Nanobody design against glutathione transferase FosA

A phenylalanine, set in a helix next to a glutamate, distinguishes this site on glutathione transferase FosA from Chlorobiaceae. Around it, nonpolar side chains mix with charged ones, and the site extends across several loops.

The target sequence is: MRRPKLTGINQITLRVNDMRVAEEFYVELLGFHVDRRAGANIVYLRINSDLLVLVKAETPGMAESRDIRVDHFGFRLSTDVEVDDAAAFLEDQGVHMVTRPANRREGRAFFVMDPDGNLVEFYSMKSRGSEAPQEIDTTSAARQAAEVRKSLSSESEQPKPRRSRK

The starting nanobody (VHH) sequence is: QVQLVETGGGSVQAGDSLTLSCAASERISNFNWMGWYRQVPGKEREPVAALNVDDDDTNYADSVEGRFTISRDNAKNTMYLRMSSLKPEDTAVYYCAAIVRIARYNFRKYWGQGTQVTVSS

This is the structural model for those sequences.
């Protein structure tokens, strides 16, 4: 008996509240290509060999339940500079920035929320093309993600006086 | 900041009808979707009914389909949940919710304060 010979994690499928909004985010903003559509309720998106499938949710909601089992997913960029540039671009475009770029043991990363409330990571990984940082006490990717999720769960919006003291 | 206020809750007998209202502080025609959830003490909120604001597509939990109807009135900035053939199992605090675009790619979910519905045998 043999273990399966897996070649990678190449697909995720998301339930989305509004297909047009999700396509604006993933195709227009992030640059995914539309491979095909299966009616109005399923769209197959691709970057290189990676698939992102959008399925219209039967019941609209947000990905914020305490029972969620997929904490987040991420898109990899080639360099730390590209991570910083992506963060600036997404913030300028009105994306919900959860964090801004920060160094961690494995590289550089930031987190946003997509239109359906999924936590999405943008990151780079350390490579031979960069010098190993001399920084100490760098937070690991797993610890950073856990802290981000905790901050979202601990009342990311306070029931306080709106945006201003009014 | 969007405010949602539920009204219309109360105590009724099994088999009765009741209509809940959810008044919004901003134009609901600009929302992405609206819906109703309910919560029994000790359990998580569960979805009851939802309405997509763009195309008026509606969805219902299996336990209420055929008995409950979600609707809206844009002129009154109000969403409704018409509940008929009520059962003791429908006893819960009912919350309205909305997803609103607050920036080009930034959506936020807002909740009302809740209104109690109690259905006696």

All structures here are models, so every effect on binding is a prediction and not a measurement. Numbering is sequential along each chain, with no antibody scheme applied, and all substitutions are in the nanobody.

At the start, most contacts come from the nanobody's third binding loop, CDR3. Its Tyr105 lies against target Glu24, Phe25 and Leu29, and its Phe107 against target Val21 and Pro115. Binder Arg101, Arg104, Arg108 and Lys109 form salt bridges with target Glu24, Glu28, Glu157 and Glu64, respectively. Binder Trp33 in CDR1 and Ala50 in CDR2 rest on target Pro60. Each candidate is built on and compared with the current lead, initially this starting design.

The first candidate changes arginine 104 to phenylalanine, tyrosine 105 to phenylalanine and phenylalanine 107 to leucine, and is predicted to be deleterious. It removes the charge that pairs with target Glu28 and alters both aromatic residues facing the target helix. The nanobody cannot be placed reliably, so the new contacts are unknown and no single substitution can be blamed.

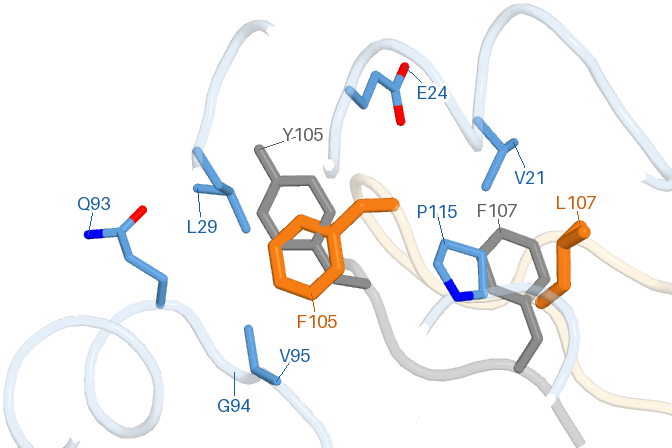
Tyrosine 105 to phenylalanine and phenylalanine 107 to leucine, with old side chains in gray, new ones in orange and target residues, including Val21, Glu24, Leu29 and Pro115, in blue. Each close-up shows one of several predicted models, with close polar atoms joined by dashes; the text goes by what most predictions agree on, which may be fewer bonds.

Pairing aspartate 54 to glycine with phenylalanine 107 to valine is also disfavored by the calculation. Binder Asp54 in CDR2 sits near the like charge of target Asp18, so its removal might relieve repulsion. Valine, however, may be too short to span target Val21 and Pro115, and glycine may loosen CDR2. No dependable model of the complex emerges to test either idea.

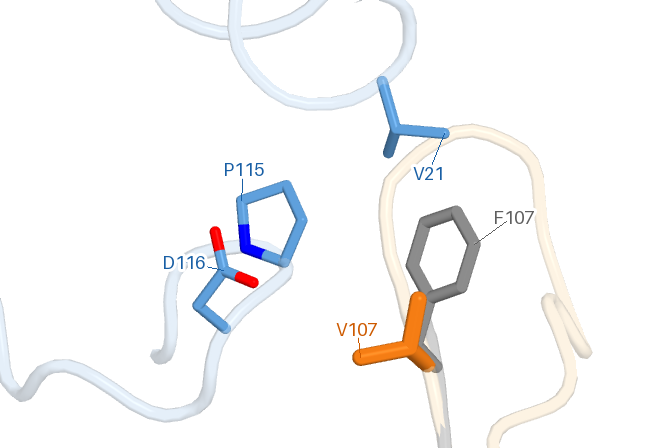
Phenylalanine 107 to valine, with target Val21, Pro115 and Asp116.

The combination of isoleucine 99 to leucine, alanine 103 to asparagine and arginine 108 to leucine is predicted to be strongly deleterious. In the current lead, Ile99 contacts target Met62, Ala103 grazes target Gly94 and Arg108 pairs with target Glu157. Losing that salt bridge is a plausible cost, but the binding arrangement becomes uncertain and the effects cannot be separated.

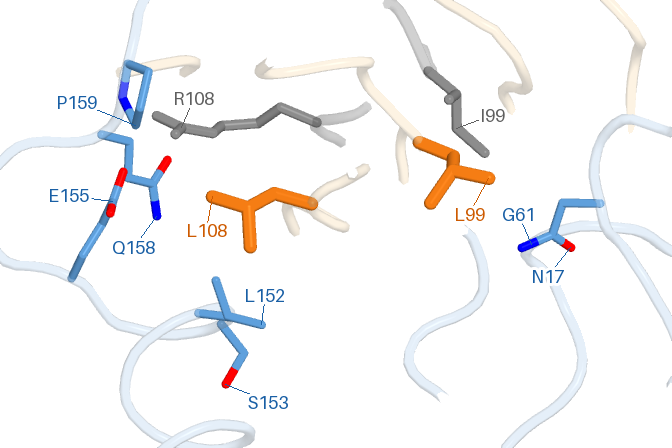
Arginine 108 to leucine and isoleucine 99 to leucine, with target residues including Asn17, Gly61, Leu152 and Glu155.

Changing only phenylalanine 107 to tryptophan is strongly disfavored. The original ring fits against target Val21 and Pro115, whereas the variant finds no convincing position on the target. The larger indole probably needs more room than this spot between helix and loop offers. The starting design remains the current lead.

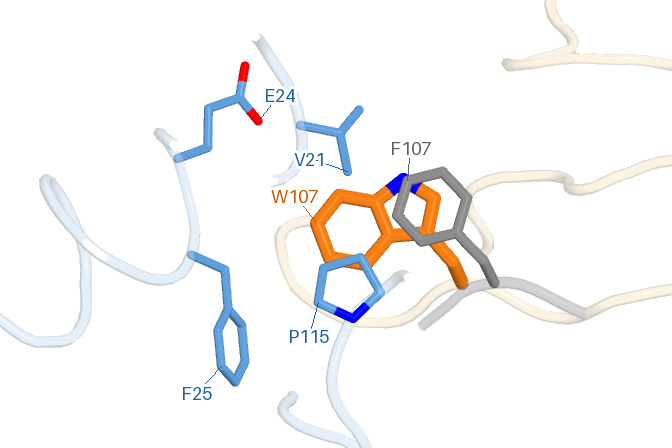
Phenylalanine 107 to tryptophan, with target Val21, Glu24, Phe25 and Pro115.

A candidate with asparagine 32 to histidine, tyrosine 105 to phenylalanine and arginine 108 to lysine is predicted to be beneficial and becomes the current lead. Where binder Asn32 hardly reaches target Asp18, histidine lies against it and forms a hydrogen bond. Binder Phe105 keeps the tyrosine's helix contacts and adds target Val95 and Pro115, suggesting that this largely nonpolar patch suits a ring without a hydroxyl. Binder Lys108 gives up target Glu157 to contact target Leu152 and hydrogen bond to the backbone of Ser151.

The nanobody also shifts, bringing its Arg45 and Asp54 into salt bridges with target Glu155 and Arg20, and its Ala50 against target Thr59. The predicted gain belongs to the substitutions as a set.

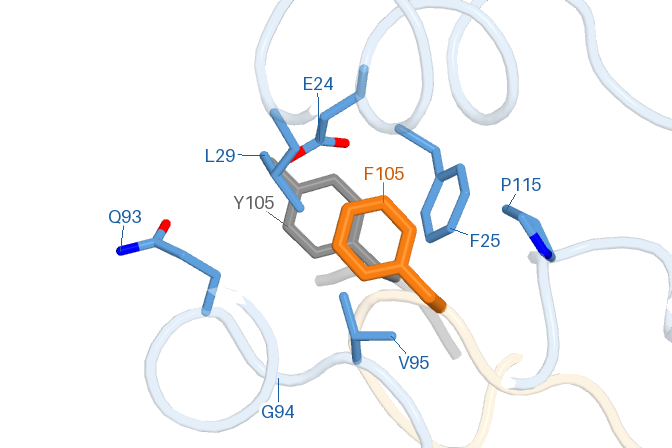
Tyrosine 105 to phenylalanine, with target residues including Glu24, Phe25, Leu29, Val95 and Pro115.

On this background, phenylalanine 107 to methionine is predicted to be neutral and is not kept. Methionine holds target Pro115 but loses Val21. The nanobody moves, and among other changes its Asn52 replaces its His32 as hydrogen bond partner to target Asp18. A flexible nonpolar chain of about phenylalanine's length appears tolerable here.

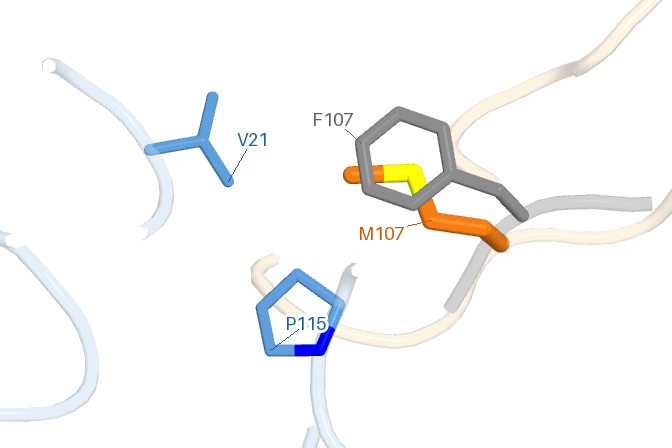
Phenylalanine 107 to methionine, with target Val21 and Pro115.

Asparagine 106 to threonine, together with lysine 109 to valine, is favored by the calculation, and both are carried forward. Binder position 106 trades a hydrogen bond and contact with target His96 for contact with target Leu152. Binder Lys109 by now engages target Leu152 and Ser154 through backbone hydrogen bonds, which valine preserves while adding nonpolar contact with target Met62. Binder Lys108 gains a salt bridge to target Glu157, although other contacts lapse, including the bridge from binder Asp54 to target Arg20. Better nonpolar packing may explain the result, but neither substitution is tested alone.

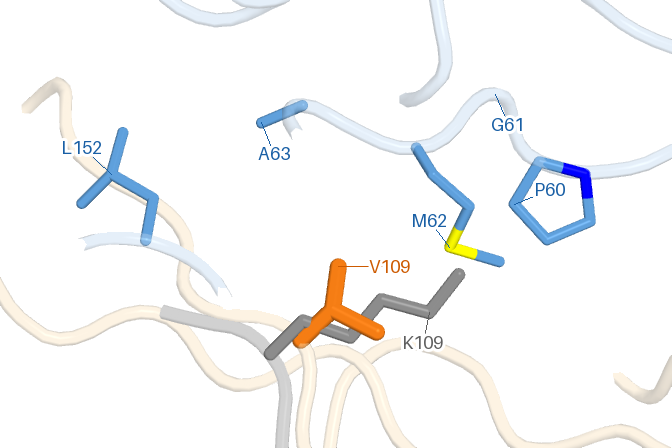
Lysine 109 to valine, with target Pro60, Gly61, Met62, Ala63 and Leu152.

Changing phenylalanine 105 to isoleucine, threonine 106 to isoleucine and phenylalanine 107 to histidine is predicted to be strongly deleterious. In the current lead, this CDR3 stretch covers the target helix along with target Val95, Pro115 and Leu152. The variant yields no trustworthy complex. Replacing one phenyl ring with a short branched chain and the other with a polar ring probably disrupts this hydrophobic cluster.

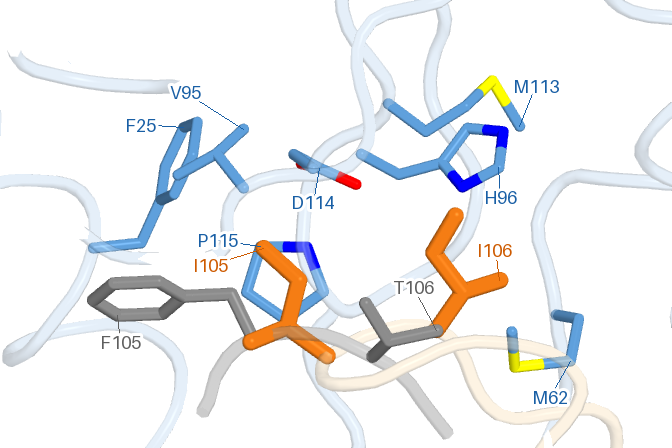
Phenylalanine 105 to isoleucine and threonine 106 to isoleucine, with target residues including Phe25, Val95, His96 and Pro115.

By itself, phenylalanine 105 to leucine is disfavored. Leucine still meets target Glu24, Phe25, Leu29 and Val95 and adds a backbone hydrogen bond with target Gly94, but it no longer reaches target Pro115. The nanobody shifts, gaining some contacts while losing others, including those of its His32 with target Asp18 and its Arg45 with target Glu155. The smaller side chain seems to fill the patch less well.

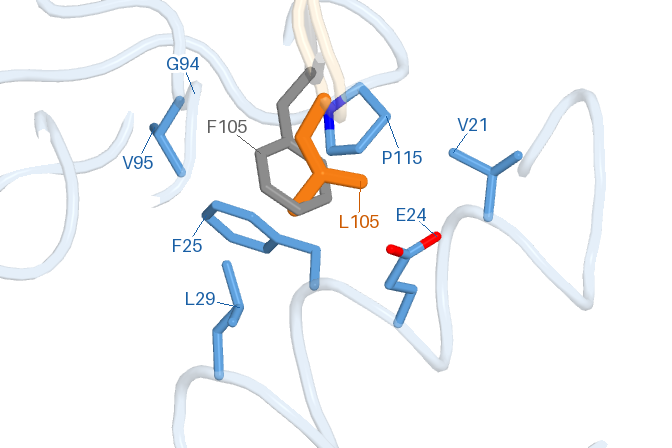
Phenylalanine 105 to leucine, with target residues including Phe25, Leu29, Gly94 and Pro115.

In CDR1, tryptophan 33 to isoleucine is predicted to be beneficial and joins the current lead. Tryptophan rests on target Pro60 and hydrogen bonds to the backbone of target Asn17. Isoleucine forfeits that bond but fits against both residues. Binder Asn52 gains a hydrogen bond to target Asp18, and binder Asp55 a salt bridge to target Arg20, so the reduced bulk may let CDR2 settle closer.

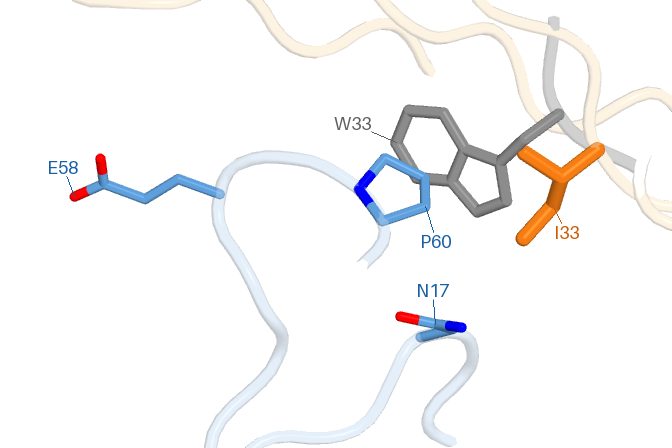
Tryptophan 33 to isoleucine, with target Asn17, Glu58 and Pro60.

For phenylalanine 105 to tryptophan, the predicted effect is neutral, and phenylalanine stays. The indole keeps the contacts with the target helix and Val95, reaches target Gly94 and hydrogen bonds to the backbone of target Gln93. Contact with target Pro115 is lost, as is a salt bridge from binder Arg104 to target Glu24. The gains and losses apparently cancel.

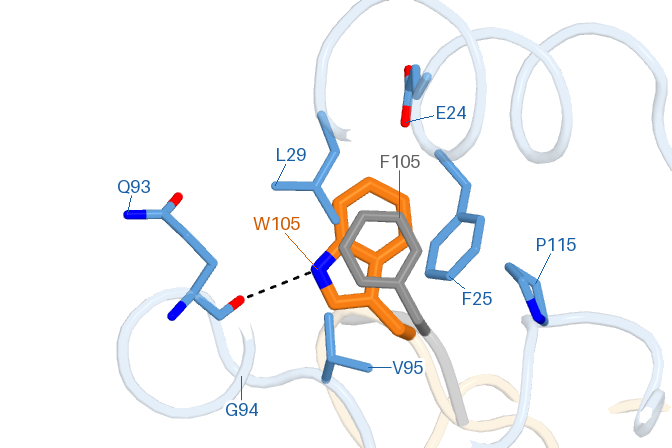
Phenylalanine 105 to tryptophan, with target residues including Phe25, Gln93, Gly94 and Pro115.

Isoleucine 99 to leucine, now alone, is neither favored nor disfavored and is not adopted. Isoleucine contacts target Pro60 in the current lead, while leucine only brushes target Asn17 and Met62. The exact branching here seems to matter little. This hints that the other substitutions drove the earlier result with binder Leu99, although the background has since changed.

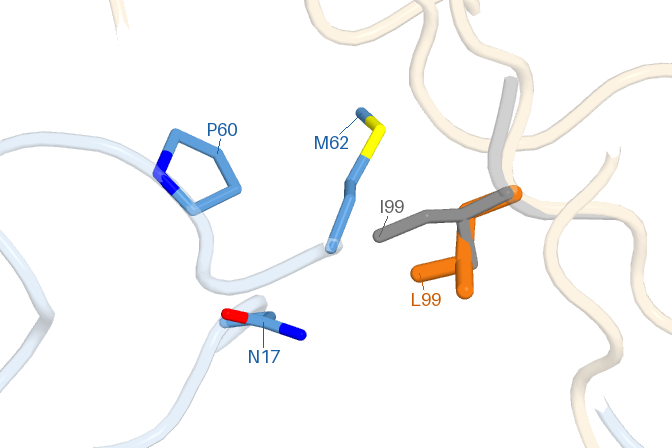
Isoleucine 99 to leucine, with target Asn17, Pro60 and Met62.

Asparagine 30 to aspartate is predicted to be neutral, leaving the current lead unchanged. Neither side chain at this CDR1 position makes lasting contact with the target. A hydrogen bond appears between binder Trp111 and target Ser153, without evident benefit.

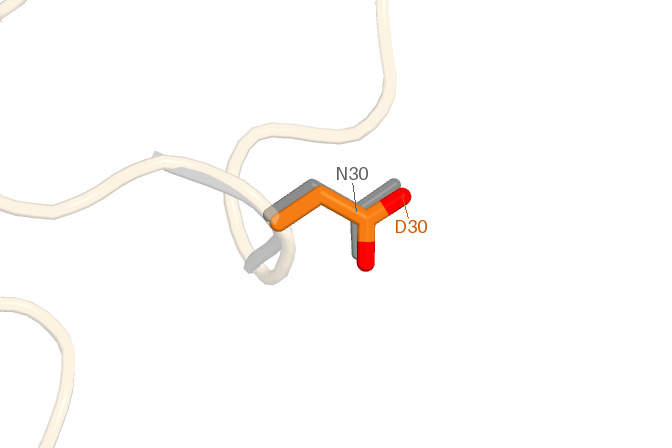
Asparagine 30 to aspartate, with no target residue near enough to be drawn.

Phenylalanine 105 to leucine returns, this time alongside binder Ile33, and the calculation again disfavors it. Leucine now retains target Pro115 but loses target Val95. Binder Thr106 picks up target His96, while binder Arg101 loses its salt bridge to target Glu24. In both backgrounds, leucine covers only part of the surface that phenylalanine spans.

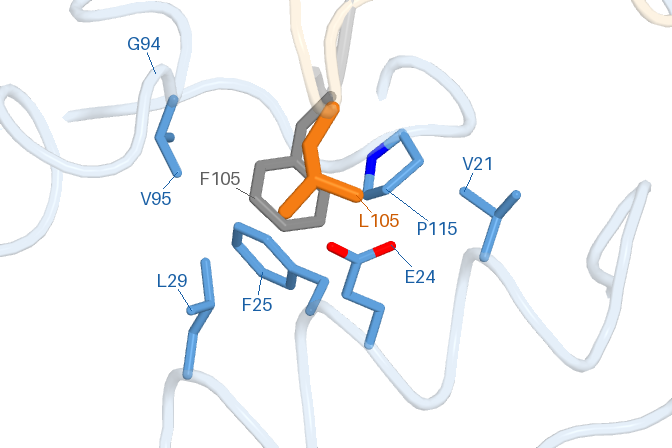
Phenylalanine 105 to leucine, with target residues including Glu24, Phe25, Val95 and Pro115.

The candidate with valine 109 to tyrosine is predicted to be neutral, so valine is retained. Tyrosine preserves the contact with target Met62 and the backbone bonds to target Leu152 and Ser154, and also lies against target Ala63 and Leu152. There is evidently room for a ring, but the contacts do not explain why the extra coverage brings no gain.

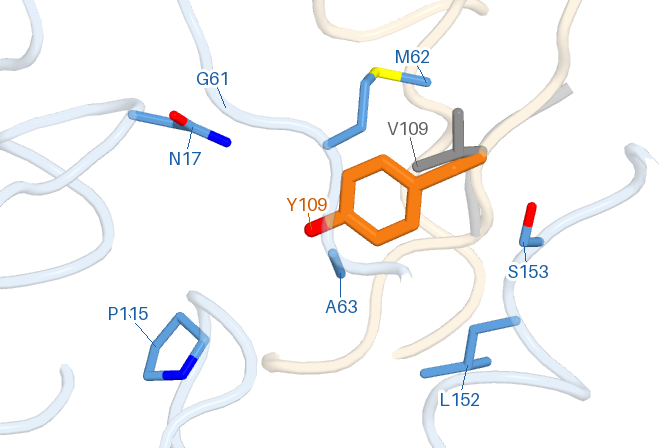
Valine 109 to tyrosine, with target residues including Met62, Ala63, Leu152 and Ser153.

Taken together, histidine 32 to asparagine, aspartate 54 to arginine and valine 109 to leucine are predicted to be deleterious. Binder Asn32 still hydrogen bonds to target Asp18 but lacks histidine's packing. Binder Arg54 turns repulsion from target Asp18 into a salt bridge, yet sits near the like charge of target Arg20. Binder Leu109 keeps its backbone bonds and exchanges target Met62 for Ser153. Salt bridges from binder Asp55 to target Arg20 and binder Arg101 to target Glu24 disappear, so several losses could contribute.

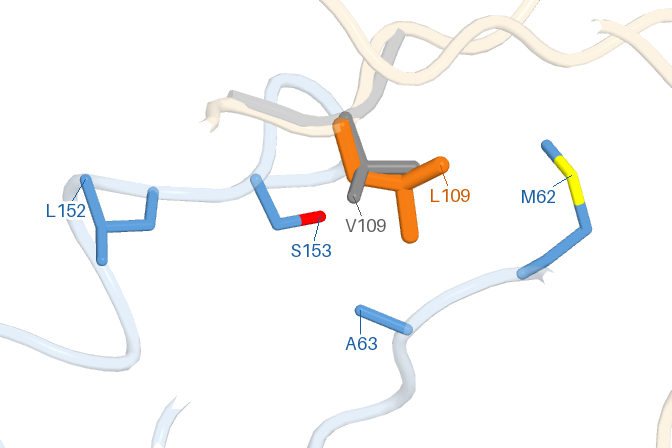
Valine 109 to leucine, with target Met62, Ala63, Leu152 and Ser153.

Isoleucine 33 to valine with asparagine 52 to lysine is disfavored. The shorter valine keeps target Pro60 but loses target Asn17, and lysine only skims target Asp18, to which asparagine hydrogen bonds. These losses apparently outweigh new hydrogen bonds elsewhere and relief of the repulsion between binder Asp54 and target Asp18.

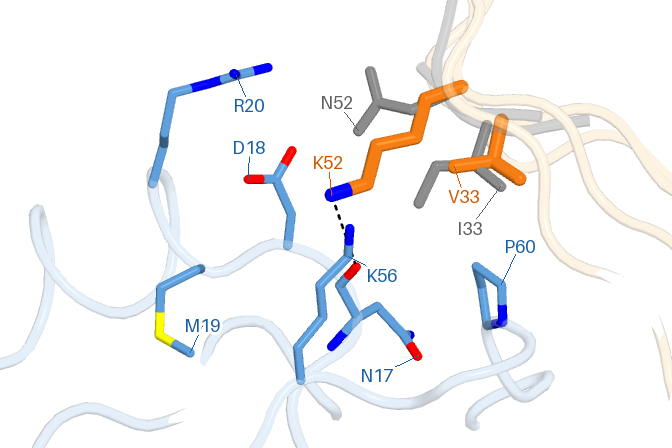
Asparagine 52 to lysine and isoleucine 33 to valine, with target residues including Asn17, Asp18, Arg20 and Pro60.

The best design overall carries His32, Ile33, Phe105, Thr106, Lys108 and Val109. The calculation strongly favors it over the starting nanobody, and its interface is modeled with confidence.

Its sequence is: QVQLVETGGGSVQAGDSLTLSCAASERISNFHIMGWYRQVPGKEREPVAALNVDDDDTNYADSVEGRFTISRDNAKNTMYLRMSSLKPEDTAVYYCAAIVRIARFTFKVYWGQGTQVTVSS

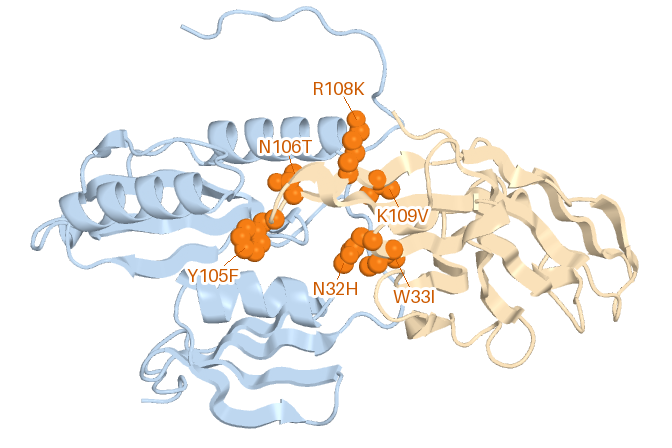
The whole final complex, with the target in pale blue, the nanobody in pale orange and side chains that differ from the start as orange spheres.

Against this target, the predictions favor a hydrophobic CDR3 center at binder positions 105 and 107. Position 105 calls for an aromatic ring over target Phe25, Leu29 and Val95, with phenylalanine and tryptophan comparable and leucine inferior. Position 107, facing target Val21 and Pro115, accepts phenylalanine or methionine. Tryptophan is best avoided there, while leucine, valine and histidine appear only in disfavored combinations.

Beyond that center, the predictions favor isoleucine over tryptophan at binder position 33, against target Asn17 and Pro60. Binder position 109 pairs through its backbone with target Leu152 and Ser154, and either valine or tyrosine there covers target Met62. Binder Thr106 and Lys108 beside target Leu152, and His32 and Asn52 as hydrogen bond partners for target Asp18, are supported only by combined substitutions. The favored design also matches target Glu24, Glu155 and Glu157 with basic side chains, and target Arg20, Lys56 and Arg66 with acidic ones. Adding positive charge near target Asp18 calls for caution, since target Arg20 lies close by and both candidates that do so are disfavored.